# A nanobody on the helical face of 5-carboxymethyl-2-hydroxymuconate isomerase

The binder, a nanobody, covers a helical surface of 5-carboxymethyl-2-hydroxymuconate isomerase from Endozoicomonas montiporae, where acidic side chains lie among polar and hydrophobic ones. All structures and outcomes here are computed, with each mutant judged by a score of its predicted interface and none by experiment.

Target sequence: MPHLIIDYSSNLEPHADFNELFESVQGYIEQSSLFPLTGLRCRAFASDHHHITSGDSQYAYVHVNFRIGAGRTVEQLKQSGEAINRLLLDWLEPVNTRGQIICALSFEITQIDSGLSWKHNPVRAHMARH

Starting nanobody: QVQLQESGGGLVQAGGSLRLSCAASGSGATGLETGWYRQAPGKEREFVAAILLVGTTNYADSVKGRFTISRDNAKNTVYLQMNSLKPEDTAVYYCAVTRGPSGNKRYWGQGTQVTVSS

Folding the sequences together gives this model.
């Protein structure tokens, strides 16, 4: 159900720990009780061909999309966005403080149409059996 | 790596108040949970209060109604307001930040002494 989808410039790769970020997002999902943990899907894709602002090779980007189903209020969505954004900024803070590359962040939530969504989740059944 | 600095401890008479601060800096300053623990001499460290990333607060039964945890996100600082202090509240108070699920990445401050005299 919740997808965390990341695309980023490949020059970010040596400077950022994506597994650390994914673990923190899992922790948020568990705390919030707004989204099913069994539906959490985190993934990241490197762009080898990119141009950021002036094209200077020390510029990098990371783009994050949190894709969710319907059924949350605008206030719940804003609270989720603020919490995840704080985790993202904290995750990038050492990269931008060290300054070998300068990484821009963009983050949004996408709510999908429930009438145009089909799911098959054997992970939930497997977790229930231990 | 996250660094935690506690302040606000000291000596206070029973019935008095203190406000503890936990300032977080460095990488990972925003955690999934920030909490206060305390340890009296010869005893195990025990949970006092916590505030979660989502804003939920939890308290040990022994401090409910007397202690309040709060957070200032702009300063990366978590506070423990301690009212109606009792001699049994005497302990070293530790701030801790938890960054991983199930508490597997917890980082501790150095502690601040709270002493409540009768």
């Amino acid at each position: 159900m919740p997808h965390l989808i990341i695309d980023y410039s490949s020059n970010l790769e040596p400077h950022a720990d994506f597994n650390e970020l994914f673990e923190s997002v899992q922790g948020y999902i568990e705390q919030s009780s707004l989204f099913p943990l069994t539906g959490l899907r985190c993934r990241a894709f490197a762009s080898d061909h990119h141009h950021i602002t002036s094209g200077d090779s020390q510029y990098a980007y990371v783009h994050v999309n949190f894709r969710i189903g319907a059924g949350r209020t605008v206030e719940q969505l804003k609270q989720s966005g603020e919490a995840i954004n704080r985790l993202l900024l904290d995750w990038l803070e050492p990269v931008n403080t060290r300054g070998q590359i300068i990484c821009a962040l963009s983050f949004e939530i996408t709510q999908i149409d429930s009438g145009l969504s089909w799911k098959h989740n054997p992970v939930r059944a497997h977790m229930a059996r231990h | 790596q996250v660094q935690l600095q506690e302040s606000g401890g000291g000596l206070v008479q029973a019935g008095g108040s203190l406000r503890l601060s936990c300032a977080a800096s460095g990488s990972g300053a925003t955690g999934l949970e920030t909490g206060w623990y305390r340890q009296a001499p010869g005893k195990e460290r025990e949970f006092v209060a916590a505030i979660l990333l989502v804003g939920t607060t939890n308290y040990a039964d022994s401090v409910k109604g007397r202690f309040t945890i709060s957070r200032d996100n702009a300063k990366n600082t978590v506070y423990l307001q301690m009212n109606s202090l009792k001699p049994e509240d005497t302990a070293v108070y530790y701030c801790a930040v938890t960054r991983g699920p199930s508490g597997n990445k917890r980082y501790w401050g150095q502690g601040t002494q709270v002493t409540v005299s009768s």

Numbering is sequential along each chain, without an antibody scheme. Replacements are always in the binder, and each mutant is made from and compared with the running best, initially the starting nanobody.

## Leu32 to Phe, Leu53 to Met

Leu32 in CDR1 rests on target Gly27, and Leu53 in CDR2 on target Tyr28, Ala83 and Leu87. Both make backbone hydrogen bonds to target Gln31. The mutant ranks far worse and has no reliable pose. Both replacements stay hydrophobic, so shape may matter at one or both sites.

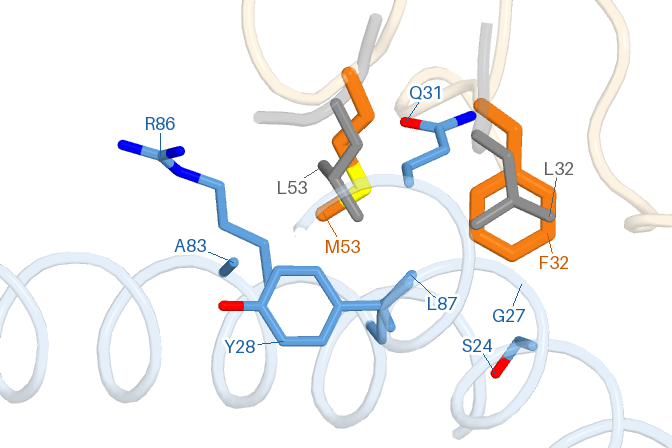
Leu32 to Phe and Leu53 to Met near target Gly27, Tyr28 and Leu87, with old side chains gray, new ones orange and target residues blue. Only one of the repeated predictions is pictured each time, with dashes for its possible hydrogen bonds; a bond that most other predictions lack is treated as absent in the text.

## Gly28 to Tyr, Val54 to Leu, Lys105 to Tyr

The binder's Gly28 backbone bonds to target Asp90, Val54 lies against target Tyr28, Gln31 and Ser32, and Lys105 pairs with target Glu23. The change is predicted to be severely damaging. No convincing complex emerges, leaving added bulk and lost charge both under suspicion.

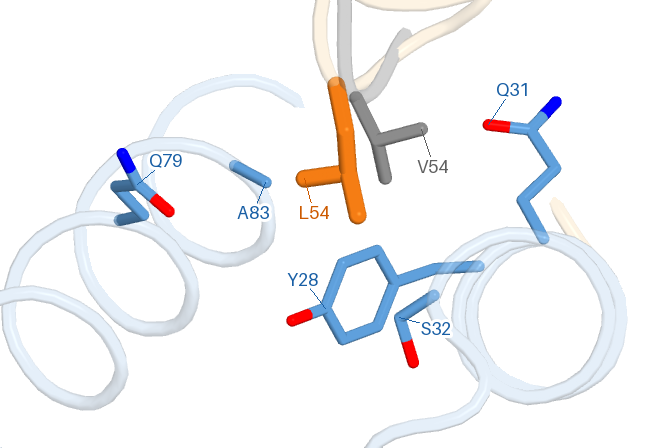
Val54 to Leu, laid onto the earlier pose, near target Tyr28, Gln31 and Ser32.

## Leu52 to Gln, Ser102 to Arg

Leu52 leans on target Gln31, while Ser102 in CDR3 has no steady partner. This mutant is a better predicted binder and becomes the running best. Gln52 keeps the contact and Arg102 forms a salt bridge with target Glu30, although Arg99 loses its bridge to target Asp90. The new charge pair is a plausible cause, but neither replacement is tested alone.

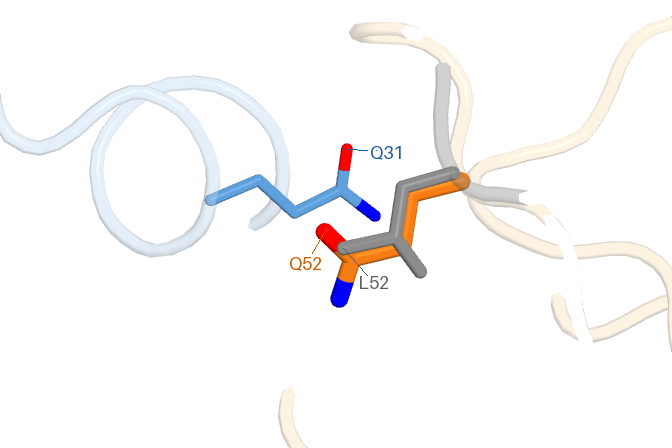
Leu52 to Gln beside target Gln31.

## Thr30 to Tyr, Gln52 to Asn, Arg99 to Leu

Thr30 sits against target Asp90, Gln52 meets target Gln31, and Arg99 pairs with target Glu20. The combination is computed to be unfavorable. Tyr30 lies on target Arg86, Asn52 retains its contact, and Leu99 only grazes target Ser24. Lys105 picks up the bridge to Glu20, but lost packing elsewhere, including Ser27 on target Pro94, may outweigh it.

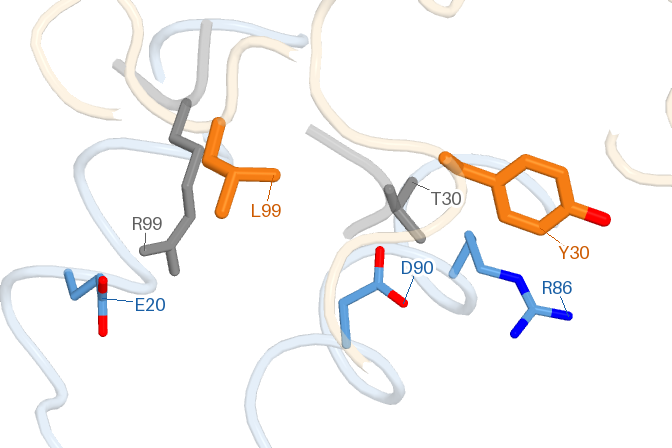
Thr30 to Tyr and Arg99 to Leu near target Glu20, Arg86 and Asp90.

## Gly31 to Thr, Leu32 to Phe, Arg99 to Leu

The binder's Gly31 skims target Leu87 and Asp90, Leu32 covers target Ser24 and Gly27, and Arg99 bridges to target Glu20. The mutant is far inferior by the score and cannot be placed with confidence. Crowding in CDR1 is possible, as is the cost of removing a charge.

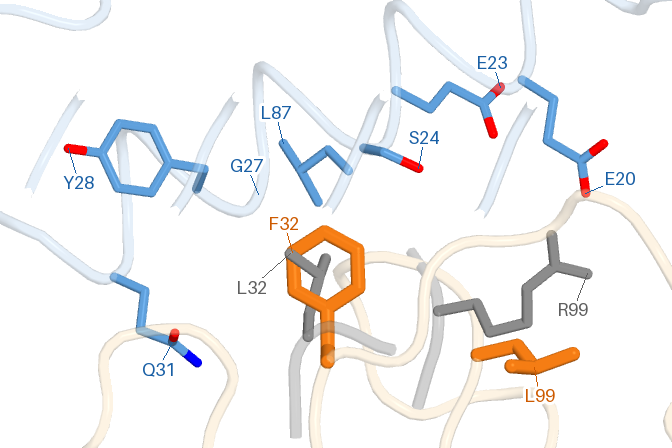
Leu32 to Phe and Arg99 to Leu near target Glu20, Ser24 and Gly27.

## Gly28 to Val

The binder's Gly28 makes a backbone hydrogen bond to target Asp90. Its replacement is predicted to be advantageous and is carried forward. Val28 packs against target Leu89, and the Gly31 backbone now bonds to Asp90. A small hydrophobic side chain apparently helps reseat the loop, despite lost contacts at binder Ser27, Thr30 and Asn73.

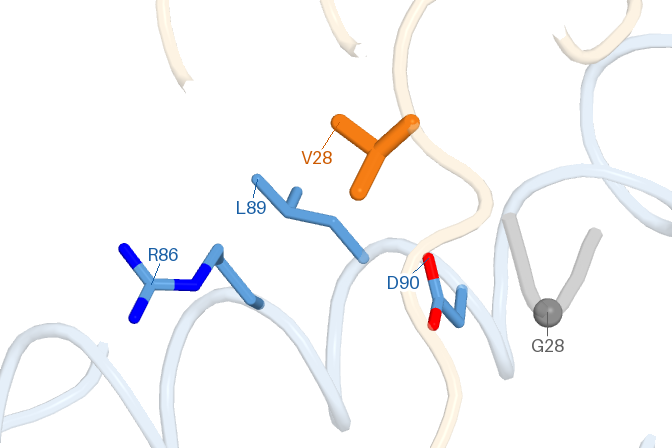
Gly28 to Val, with the old binder laid onto the new pose, near target Leu89 and Asp90.

## Val54 to Pro, Arg99 to Glu, Asn104 to Asp

Val54 contacts target Tyr28, Gln31 and Ser32, with a backbone bond to Gln31. Arg99 now only brushes target Ser24, Asp90 and Trp91, and Asn104 target Glu23. The mutant ranks much worse, without a dependable pose. Proline lacks a backbone amide hydrogen, and the new carboxylates would face an acidic surface, so either could contribute.

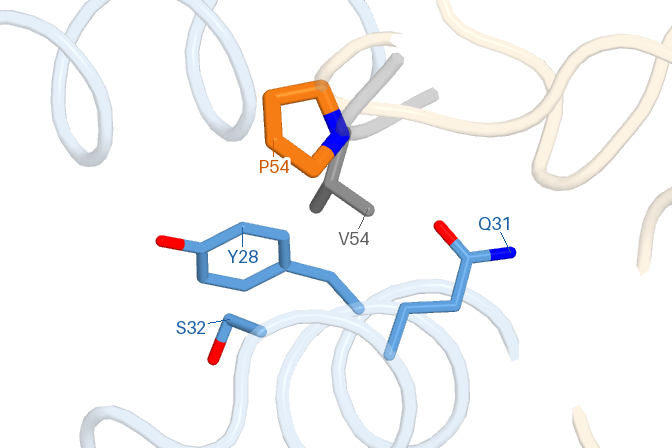
Val54 to Pro, laid onto the earlier pose, near target Tyr28, Gln31 and Ser32.

## Ser27 to Thr, Thr30 to Ile, Arg99 to Leu

The binder's Ser27 and Arg99 touch the target lightly, while Thr30 rests on target Arg86 and bonds through its backbone to target Asp90. The result is a poorer predicted binder. Thr27 and Leu99 remain marginal, and Ile30 keeps the packing but loses the hydrogen bond, which may explain the decline.

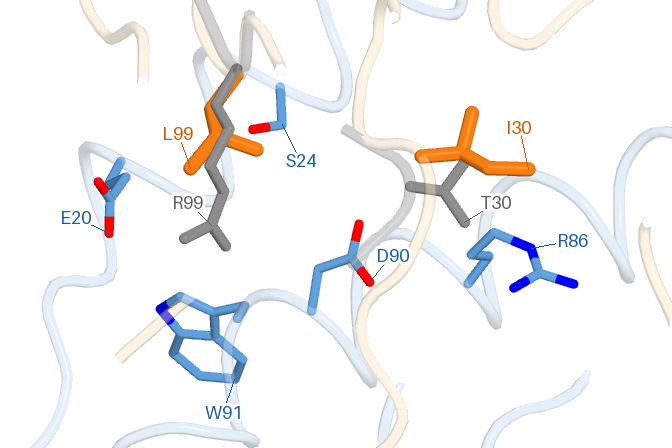
Thr30 to Ile and Arg99 to Leu near target Glu20, Arg86 and Asp90.

## Leu32 to Tyr, Pro101 to Asn

Leu32 nestles among target Ser24, Gly27, Tyr28 and Leu87, and Pro101 lies on target Glu23. The pair is computed to be highly unfavorable, and its placement is uncertain. As with phenylalanine, an aromatic ring may not fit the leucine's site.

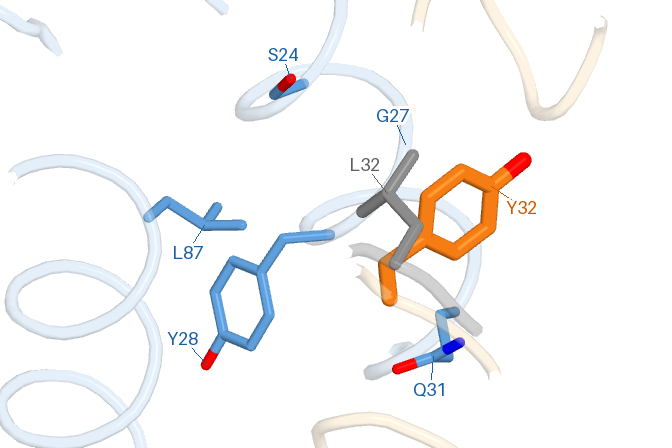
Leu32 to Tyr among target Ser24, Gly27, Tyr28 and Leu87.

## Arg99 to His, Pro101 to Asn

Arg99 makes only glancing contacts, and Pro101 rests on target Glu23. This mutant is inferior by the score. His99 meets target Glu20 and hydrogen-bonds to target Ser24, Asn101 touches target Glu23 and Gln26, and Lys105 loses its bridge to Glu23. Because a pose survives with Asn101, Tyr32 is the likelier cause of the preceding loss.

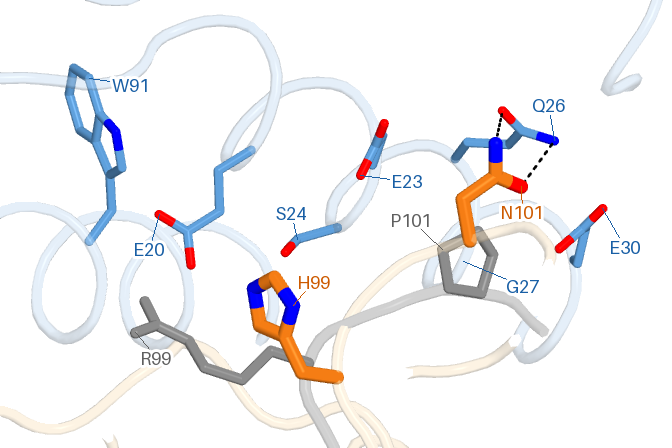
Arg99 to His and Pro101 to Asn near target Glu20, Glu23, Ser24 and Gln26.

## Gly100 to Thr, Asn104 to Gly, Arg106 to Gln

Of these CDR3 residues, only Asn104 reaches the target, faintly, at Glu23. The mutant ranks better, and all three replacements are kept. Thr100 packs against target Glu23, while Gly104 and Gln106 have no steady partners. The added packing may help, though its share is not isolated. Lys105 again loses its bridge to Glu23, which therefore seems dispensable.

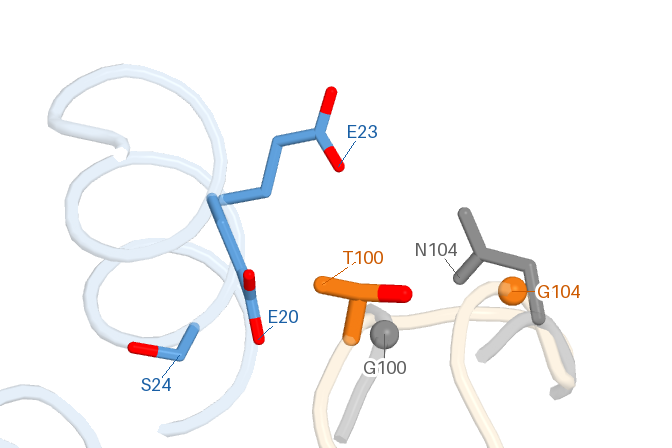
Gly100 to Thr and Asn104 to Gly near target Glu20, Glu23 and Ser24.

## Val28 to Asn, Arg99 to His

In the running best, Val28 lies on target Asp90 and Glu93, and Arg99 again bridges to target Glu20 while bonding to the Asp90 backbone. These replacements are predicted to be damaging. Asn28 retains only Asp90, and His99 hardly reaches the surface, probably being too short and too weakly charged to substitute.

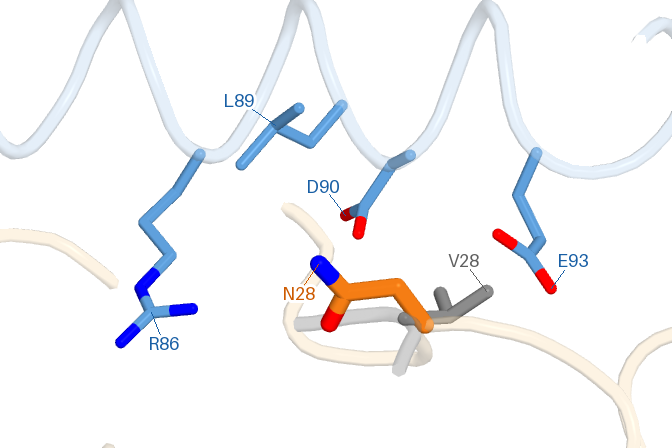
Val28 to Asn near target Leu89, Asp90 and Glu93.

## Leu53 to Tyr, Arg99 to Leu, Pro101 to Lys

Leu53 covers target Ala83 and Leu87, Arg99 links target Glu20 and Asp90, and Pro101 meets target Glu23. The mutant is a far poorer predicted binder. Tyr53 adds packing on target Tyr28 and Arg86 and a bond to the Ala83 backbone, but Leu99 and Lys101 disengage. Binder Gly31 and Leu32 also lose contacts, suggesting that the ring may displace neighboring CDR1.

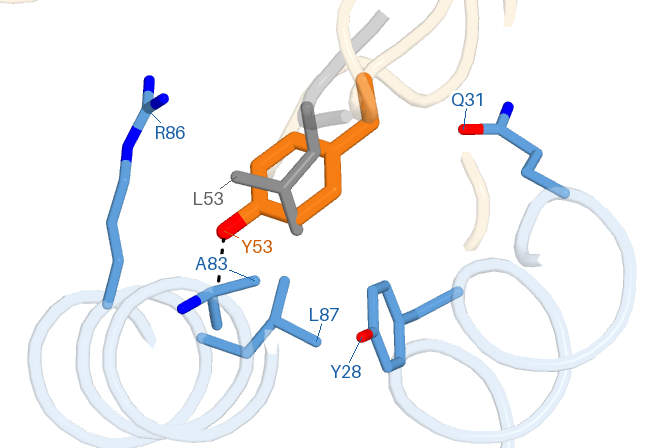
Leu53 to Tyr among target Tyr28, Ala83, Arg86 and Leu87.

## Leu53 to Ile, Arg99 to Lys, Pro101 to Phe

Besides packing, Leu53 bonds through its backbone to target Gln31, while Arg99 holds target Glu20 and Pro101 touches target Glu23. By the score, this mutant is greatly inferior. Ile53 keeps the packing but loses the bond, Lys99 forms no salt bridge, and Phe101 merely grazes Gln31. Preserving hydrophobicity and charge seems insufficient when geometry changes.

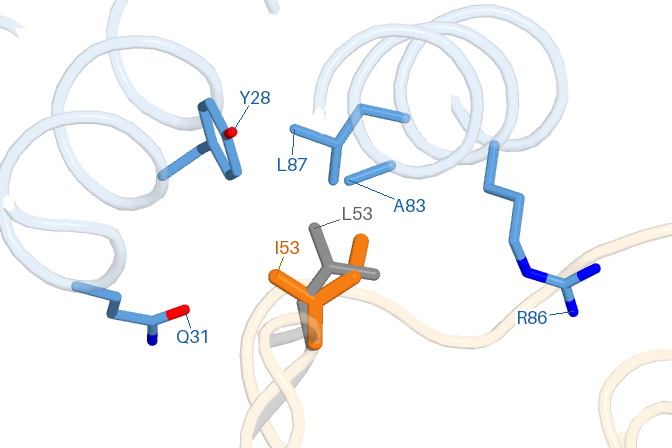
Leu53 to Ile near target Gln31, Ala83 and Leu87.

## Thr34 to Lys, Thr98 to Ser

Neither threonine has a steady target contact. The pair is computed to be favorable and joins the running best. The new residues also stay clear of the target. Leu32 shifts toward target Gln31 and away from Ser24 and Leu87, and Pro101 gains target Gly27. These contacts do not clearly explain the improvement, which may be indirect.

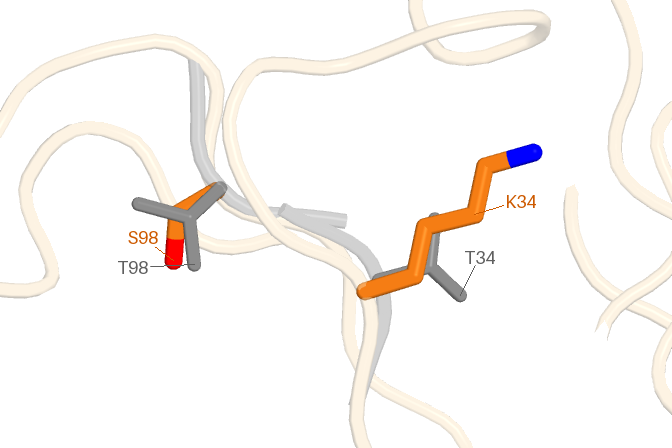
Thr34 to Lys and Thr98 to Ser, with no target residue close enough to draw.

## Leu32 to Asp

Leu32 lies against target Gly27, Tyr28 and Gln31, with its backbone bonded to Gln31. This single replacement ranks far worse and leaves no credible pose. Burying a carboxylate here is probably costly, and together with the aromatic mutants the result suggests a need for a medium-sized aliphatic side chain.

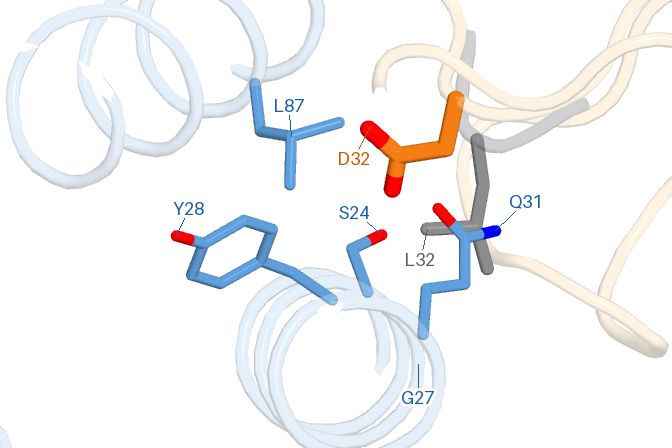
Leu32 to Asp, laid onto the earlier pose, near target Gly27, Tyr28 and Gln31.

## Leu53 to Phe, Thr100 to Trp

Leu53 rests on target Ala83 and Leu87, and Thr100 on target Glu23. The combination is predicted to be very damaging, with no trustworthy complex. Either ring could be too bulky for its site.

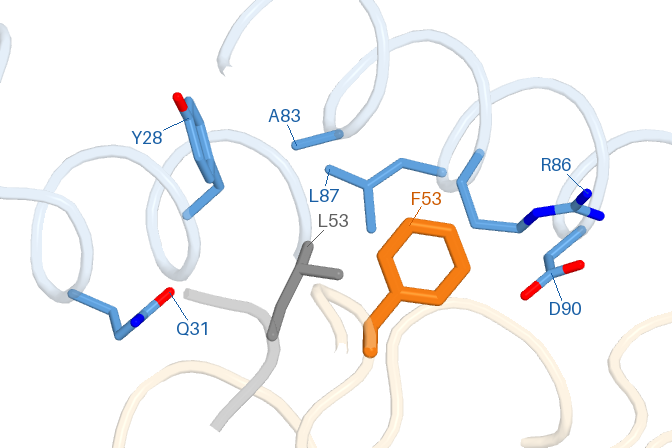
Leu53 to Phe near target Tyr28, Ala83 and Leu87.

## Ser27 to Thr, Gly31 to Trp

The binder's Ser27 touches target Pro94, and its Gly31 backbone bonds to target Asp90. The mutant is a much poorer predicted binder, lacking a settled pose. Thr27 has previously allowed one, so tryptophan in place of glycine is the stronger suspect.

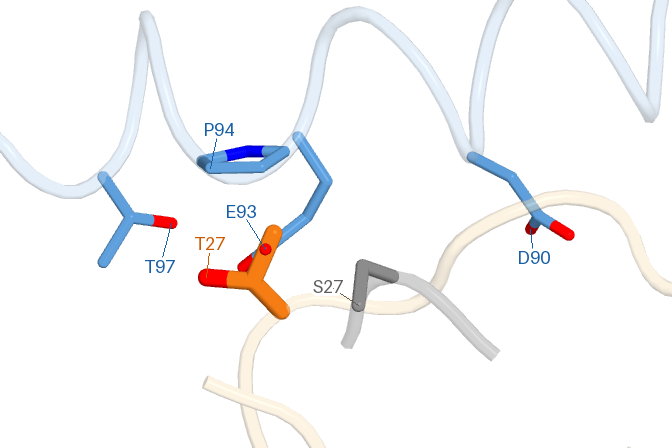
Ser27 to Thr, laid onto the earlier pose, near target Glu93 and Pro94.

## What this surface wants from a binder

The overall best has a confidently predicted interface and ranks far better than the start. It carries Gly28 to Val, Thr34 to Lys, Leu52 to Gln, Thr98 to Ser, Gly100 to Thr, Ser102 to Arg, Asn104 to Gly and Arg106 to Gln.

Final nanobody: QVQLQESGGGLVQAGGSLRLSCAASGSVATGLEKGWYRQAPGKEREFVAAIQLVGTTNYADSVKGRFTISRDNAKNTVYLQMNSLKPEDTAVYYCAVSRTPRGGKQYWGQGTQVTVSS

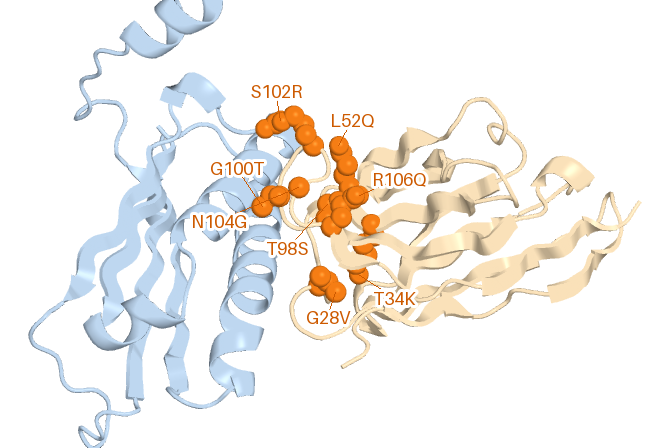
The final complex, with the target pale blue, the binder pale orange and side chains that differ from the start as orange spheres.

The predictions favor an aliphatic center of binder Leu32, Leu53 and Val54, fitted around target Tyr28 and bonded through the backbone to target Gln31. In CDR1 they favor valine at position 28, with Thr30 and Gly31 presenting their backbones to target Asp90. In CDR3 they favor long, positive Arg99 and Arg102 for target Glu20 and Glu30, with compact Thr100 and Pro101 against target Glu23.

They disfavor aspartate or aromatic rings at binder position 32, side chains at 31, and substitutes for Leu53, Val54 or Arg99. Only Val28 and Asp32 are tested alone, so the other preferences are inferred from combined replacements.